Substitutions in a nanobody against a DUF4178 domain-containing protein

A tryptophan sits in an acidic loop of our target, a DUF4178 domain-containing protein from Micromonosporaceae, and the starting nanobody gathers several side chains around it. Every structure and outcome here comes from a structural model: plausible, but never measured.

Target sequence: MVPSWEGSLLAGTVAWRILRASQEGQRMPRMHDTQPLYLLTVECYEFVDDGWPPWVKARLVDADGNTWHFAEKTPMFFDQDEPTGSTPLPVMGNGRCEILQSGLDSQGNEILVVRAEVEAIEDDICEFRVRPEQIAGRWNA

Starting nanobody: EVQLVESGGGLVQTGDSLRLSCAASGSTLGSFTAAWFRQAPGKQRELVARVTSSGETDYADFAKVRFTISRDTAKQTVYLQMSSLRPEDTAVYYCAVVVARYEYWGQGTQVTVSS

The predicted pose of the binder on its target:
């Protein structure tokens, strides 16, 4: 096992790989091709329009209890079984994200800092402090 | 860069069938969702049929009986089988594909149904 980051517990080796990339201080074009993506669970709660694909509203409650809102076309949150306008909501979807850091909050609880592919409506932010349970797994292209 | 190439349109008689094809080229898409739209002169573009990345289909009311959308994921091709064509089906037909947040649209293929 290559060295891992102490205090990081999301499936062990996953957190270690993200932290190594972040330590290199890089948004390097070629290293981006090998950066793993993960699935950040969001709640899709309302269709916005009758277009195709439909836009859906989603929300994320972060590790600090703050709620962030998103509006995106349904493929941004679903690799399979995209909801249609007839699908009852809410349903859980998954946004893709990078894990930038792992560690502990001031209470000693595990947290991850993630960069999502989507931006929150509130301030166009895309970095969030989340709990490991909010990561459903690795995204496999 | 992905390009969608539509084919299969043309001039046909009322009651005829046509099969439209839409092939993606340039890059491998992976999992995608797709749809066909049409636009008649002076009218708004309207959804004809759609298929999700998992293969579920949905149709506009005018298309439910006469049209079938399908796709071949391995060939990255989307099809629209049209039967019992009517003059009101005359339109430019567009295919569209979505991968993640990127939309790709074809240039359209003309279908003309004479009475």
């Amino acid at each position: 096992m290559v060295p891992s980051w102490e205090g990081s517990l999301l499936a062990g080796t996953v957190a270690w790989r993200i932290l190594r990339a972040s330590q290199e201080g890089q948004r390097m074009p070629r290293m981006h091709d090998t950066q793993p993506l993960y699935l950040l669970t969001v709640e899709c709660y309302e269709f916005v329009d009758d277009g195709w694909p439909p836009w859906v509203k989603a929300r994320l409650v972060d590790a600090d209890g703050n709620t962030w809102h998103f509006a995106e076309k349904t493929p941004m949150f679903f690799d399979q079984d995209e909801p249609t306008g007839s699908t009852p909501l809410p349903v859980m979807g998954n946004g893709r994200c990078e894990i930038l850091q792992s560690g502990l909050d001031s209470q000693g609880n595990e947290i991850l800092v993630v960069r999502a592919e989507v931006e929150a409506i509130e301030d166009d932010i895309c970095e969030f402090r989340v709990r490991p349970e909010q990561i459903a797994g690795r995204w496999n292209a | 860069e992905v390009q969608l190439v539509e084919s299969g349109g043309g001039l046909v008689q009322t009651g005829d069938s046509l099969r439209l094809s839409c092939a993606a080229s340039g890059s491998t898409l992976g999992s995608f969702t797709a749809a066909w739209f049409r636009q008649a002169p002076g009218k708004q573009r309207e959804l004809v049929a759609r298929v999700t990345s998992s293969g579920e289909t949905d149709y506009a009311d005018f298309a439910k009986v006469r049209f079938t959308i399908s796709r071949d994921t391995a060939k990255q091709t989307v099809y629209l089988q049209m039967s019992s064509l009517r003059p009101e089906d005359t339109a430019v037909y567009y295919c569209a594909v979505v991968v993640a947040r990127y939309e790709y649209w074809g240039q359209g293929t003309q279908v003309t149904v004479s009475s």

Numbering runs sequentially along each chain, without an antibody scheme. That tryptophan is target W52. Each variant is compared with the parent sequence, the best design so far.

1. Would A35→Q, in CDR1, bind the target better or worse than the parent sequence? Result: worse, by prediction. Binder A35 rests against target W52, whereas the glutamine variant cannot be placed reliably. A longer, polar side chain probably crowds the ring.

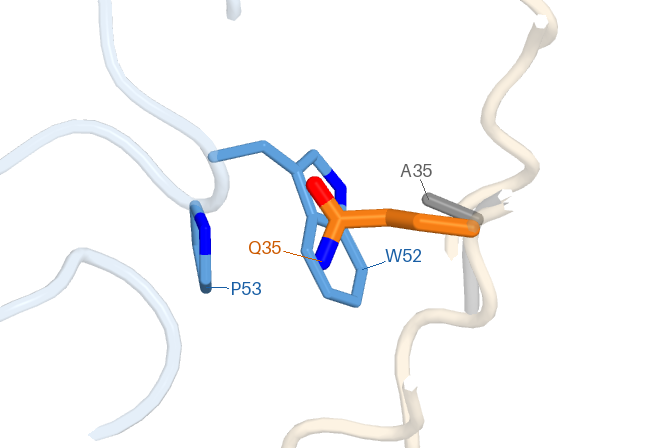
A35→Q near target W52 and P53, with the old side chain gray, the new one orange and target residues blue. In every panel, a dashed line is a polar contact in that particular model; only those that persist from model to model count as bonds in the text.

2. Does E56→N, in CDR2, make a better binder? Result: no, a poorer one is predicted. Binder E56 has no consistent partner here, yet asparagine leaves the binding geometry uncertain. The contacts do not explain why.

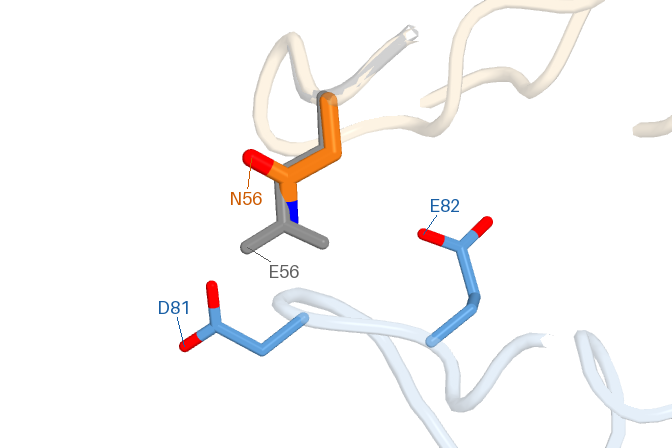
E56→N with target D81 and E82.

3. What does S54→H, in CDR2, do to affinity? Result: it lowers the predicted affinity. Binder S54 touches and hydrogen-bonds to target D81; with histidine, no dependable complex emerges. The ring may be too bulky to replace that short hydroxyl.

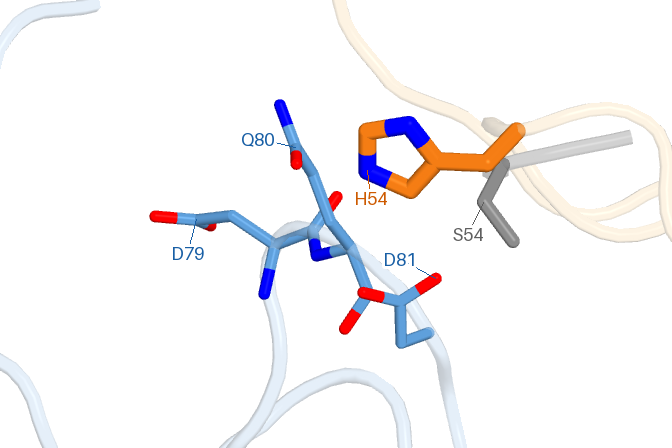
S54→H with target D79, Q80 and D81.

4. Is S53→G, next door, an upgrade or a downgrade? Result: a computed downgrade. Binder S53 hydrogen-bonds to target E82, and the glycine variant finds no convincing placement. Losing the hydroxyl, and perhaps loosening the loop, could account for this.

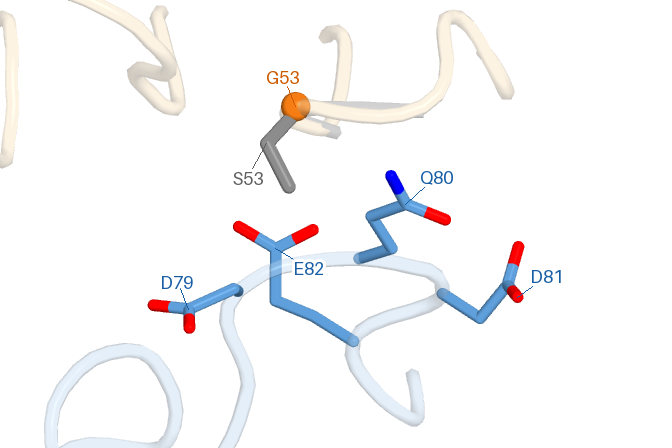
S53→G with target residues D79 through E82.

5. How should A100→R, in CDR3, rank against the parent sequence? Result: above it, in the model. Alanine only grazes target P75 and R96. Arginine hydrogen-bonds to the backbone of target P75 and M76 and forms a salt bridge with target E117, while the binder shifts and its R101 pairs with target E72 and E119. These gains apparently outweigh the nearby positive charge of target R96. We keep the substitution.

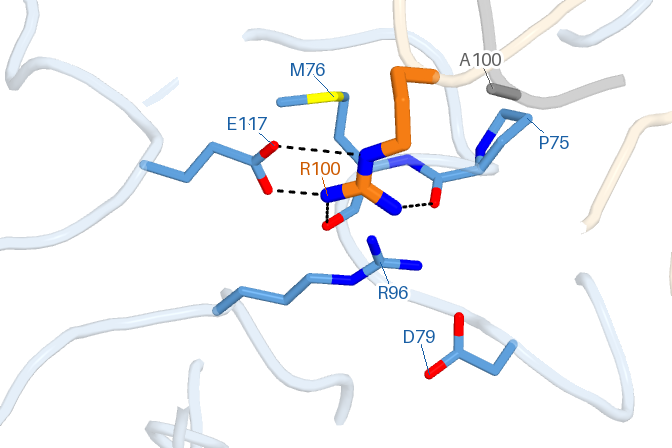
A100→R with target P75, M76, D79, R96 and E117.

6. True or false: T33→P in CDR1, together with T52→A in CDR2, would outperform the parent sequence. Result: true, by a large predicted margin. Proline rests on target P75, which threonine only brushed, while alanine eases away from target E82. Binder S53 now nestles against that glutamate, and binder R50 hydrogen-bonds to the backbone of target D50 and G51. Proline may stiffen its loop and alanine may make room, but we cannot divide the credit. Both carry forward.

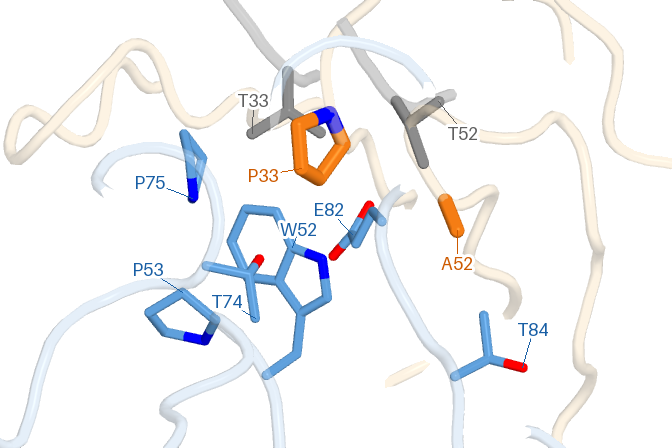
T33→P and T52→A with target W52, P53, T74, P75, E82 and T84.

7. Would S53→E bind better or worse than the parent sequence? Result: far worse, as modelled. Serine hydrogen-bonds to target E82 and the backbone of target D79. Glutamate instead brings negative charge beside E82, and repulsion plausibly drives the shift that separates binder A35 and F37 from target W52.

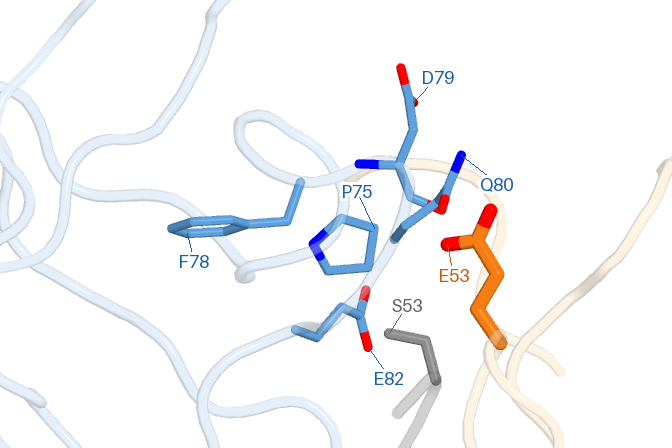
S53→E with target P75, F78, D79, Q80 and E82.

8. Is the Y102→T variant, changed in CDR3, a better binder? Result: yes, it is predicted to be. Tyrosine contacts target Q26 and R27, hydrogen-bonding to the latter's backbone; threonine merely skims Q26. The binder moves, however, bringing its L29 and S53 to target Q80 and its P33 from target P75 to E82. Shedding the ring may permit a better overall fit. This becomes the parent sequence.

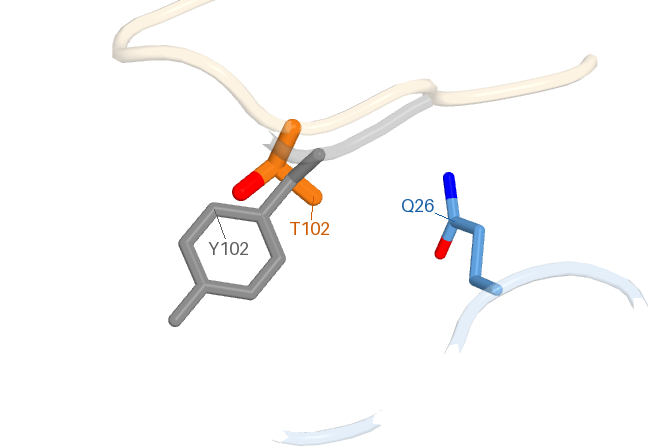
Y102→T with target Q26.

9. What does A35→Y do to affinity? Result: it sharply lowers the computed affinity. Alanine's contact with target W52 gives way to a complex the model cannot resolve. As with glutamine, the likely problem is lack of space.

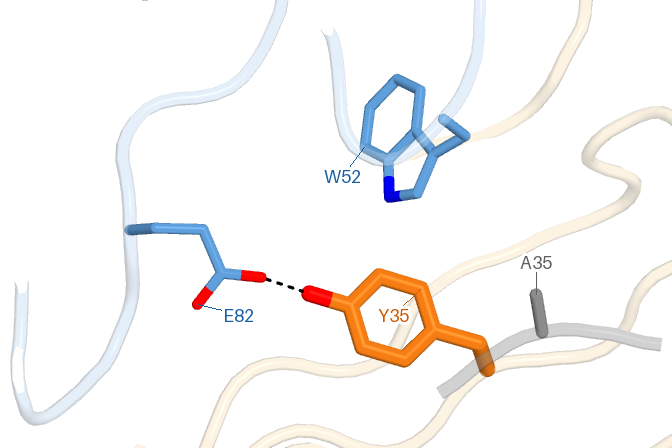
A35→Y with target W52 and E82.

10. Is S31→G, in CDR1, an upgrade or a downgrade? Result: neither, a predicted sideways move. Both residues hydrogen-bond to target Q80 through their own backbone, so the side chain seems dispensable. The parent sequence stays.

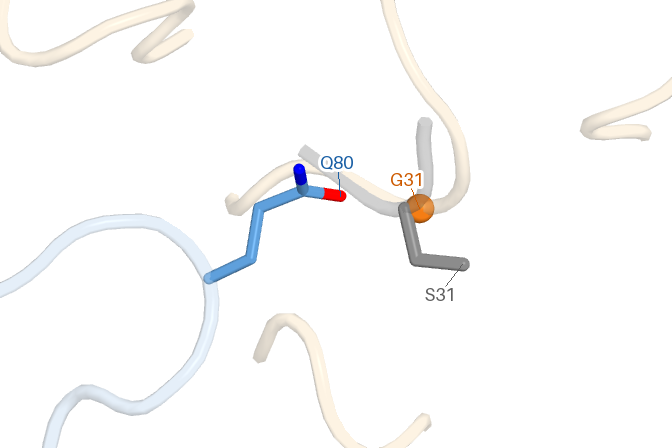
S31→G with target Q80.

11. Where should R50→Y plus E56→N, both in CDR2, rank? Result: level with the parent sequence, by prediction. Tyrosine preserves contact with target W52 and reaches target T84, but gives up arginine's bond to the target G51 backbone. Asparagine loses the hydrogen bonds that binder E56 now makes to target T84 and S86. New contacts, including binder L47 against target W52, may compensate. Neither substitution is kept.

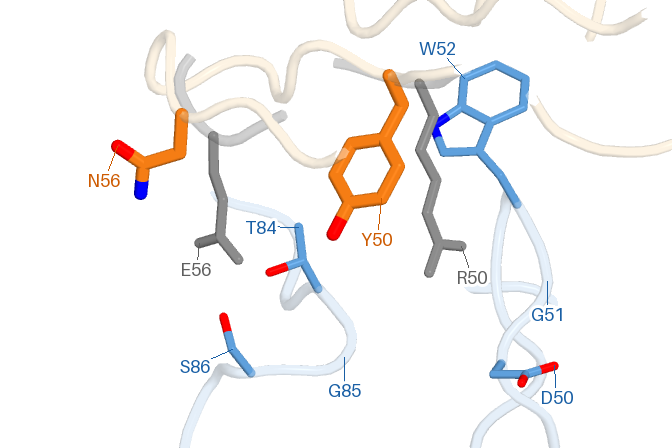
R50→Y and E56→N with target D50, G51, W52, T84, G85 and S86.

12. True or false: T102→F would outperform the parent sequence. Result: false, it is expected to underperform. Threonine's light touch on target Q26 disappears, and phenylalanine finds no lasting partner. The binder shifts, regaining target P75 through its P33 while its L29 and S53 release target Q80. This partly reverses variant 8, suggesting that a ring here favors a poorer arrangement.

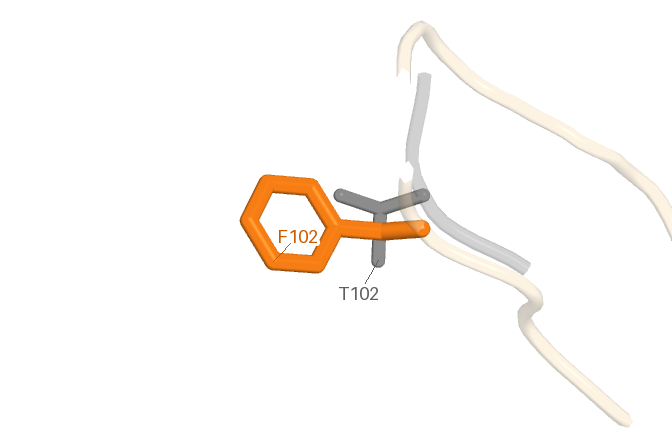
T102→F, with no target residue near enough to draw.

13. Would Y104→D, at the end of CDR3, bind better or worse? Result: neither, about the same in the model. Neither side chain engages the target consistently, which probably explains the tolerance. We retain tyrosine.

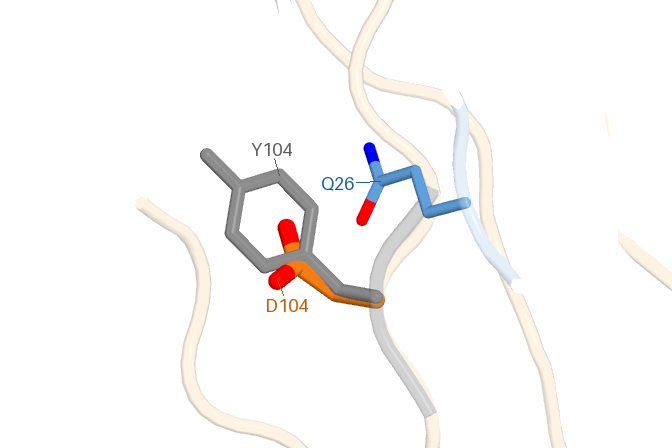
Y104→D with target Q26.

14. Do A52→V in CDR2 and E103→S in CDR3 together make a better binder? Result: no, a much poorer one is predicted. Binder A52 lies lightly against target E82 and T84, while binder E103 contacts target Q26 and P53 and forms a salt bridge with target K73. The variant has no trustworthy placement. Crowding by valine, loss of the salt bridge, or both could be responsible.

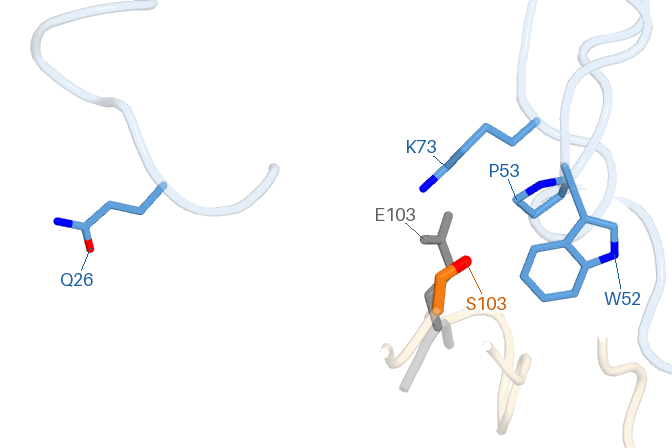
E103→S with target Q26, W52, P53 and K73.

15. What does R50→Y alone do to affinity? Result: nothing meaningful, the predicted affinity holds steady. Tyrosine again trades the bond to target G51 for contact with target T84, while still covering target W52. Since variant 11 also ties, E56→N appears to cost little in that setting, unlike in the starting design. Arginine stays.

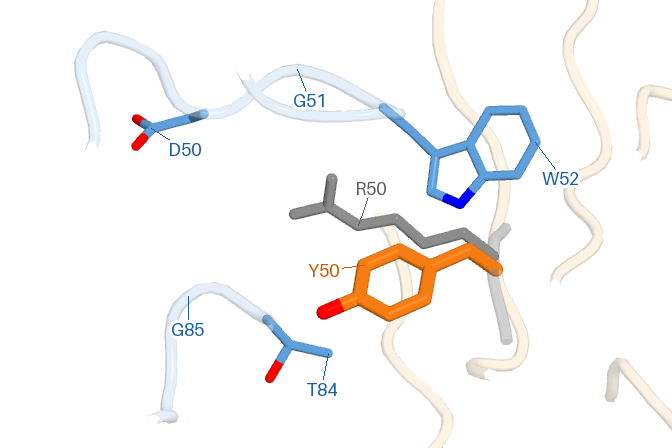
R50→Y with target D50, G51, W52, T84 and G85.

16. Is R100→V an upgrade or a downgrade? Result: a modelled downgrade. In the current arrangement, binder R100 touches target A141 and hydrogen-bonds to the backbone of target N140. Valine contacts target W139 and A141 but cannot make that bond, and binder L29 and S53 let go of target Q80. Like the original alanine, it probably lacks the necessary polar reach.

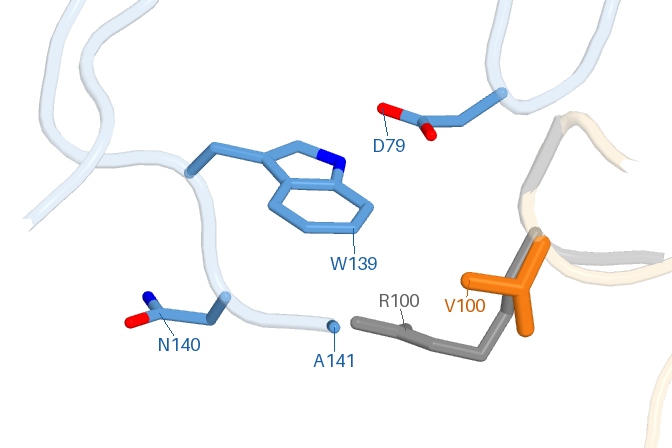
R100→V with target D79, W139, N140 and A141.

17. How should V97→D, in CDR3, rank against the parent sequence? Result: far below it, by prediction. Valine makes only glancing contact with target W52, yet aspartate leaves no credible complex. So small a contact hardly explains the loss; the charge may disturb the nanobody's own packing.

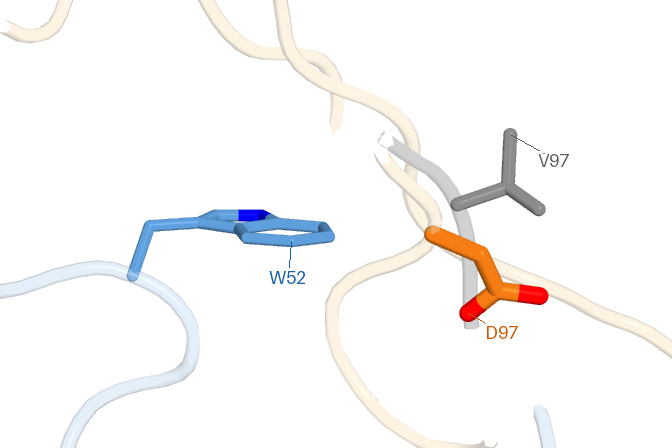
V97→D with target W52.

The best design overall is variant 8, carrying T33→P, T52→A, A100→R and Y102→T. It is predicted to bind far better than the start, with a confidently modelled interface.

Final sequence: EVQLVESGGGLVQTGDSLRLSCAASGSTLGSFPAAWFRQAPGKQRELVARVASSGETDYADFAKVRFTISRDTAKQTVYLQMSSLRPEDTAVYYCAVVVRRTEYWGQGTQVTVSS

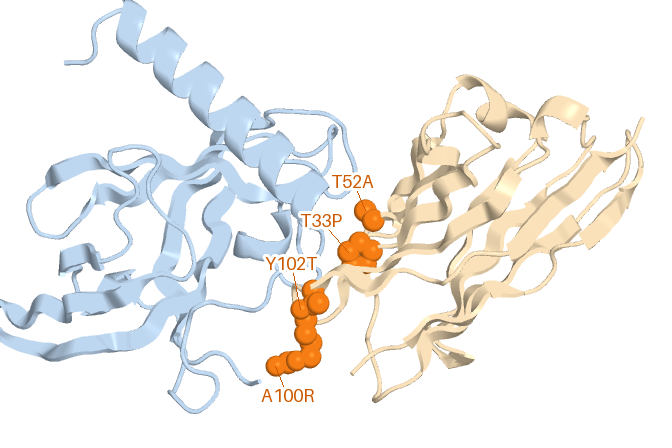
The whole final complex, with the target pale blue, the binder pale orange and side chains that differ from the start as orange spheres.

What, then, does this target want? The predictions favor a snug enclosure for target W52, built from binder A35, F37, R50, A96 and V98. Position 35 does best small, while position 50 accepts arginine or tyrosine. Along the target's acidic stretch, they favor serine at binder 53 to hydrogen-bond with E82, and the pairing of binder P33 with A52. Binder L29 and S31 hold target Q80 through backbone bonds.

In CDR3, the predictions favor long, hydrogen-bonding arginine at 100, threonine over an aromatic ring at 102, and valine over aspartate at 97. Binder R101 spans target P75, F77, R96 and W139, and binder E103 pairs with target K73, although neither was substituted alone. The modelled results argue against bulk at binder 35, histidine at 54, glycine or negative charge at 53, and combining valine at 52 with serine at 103.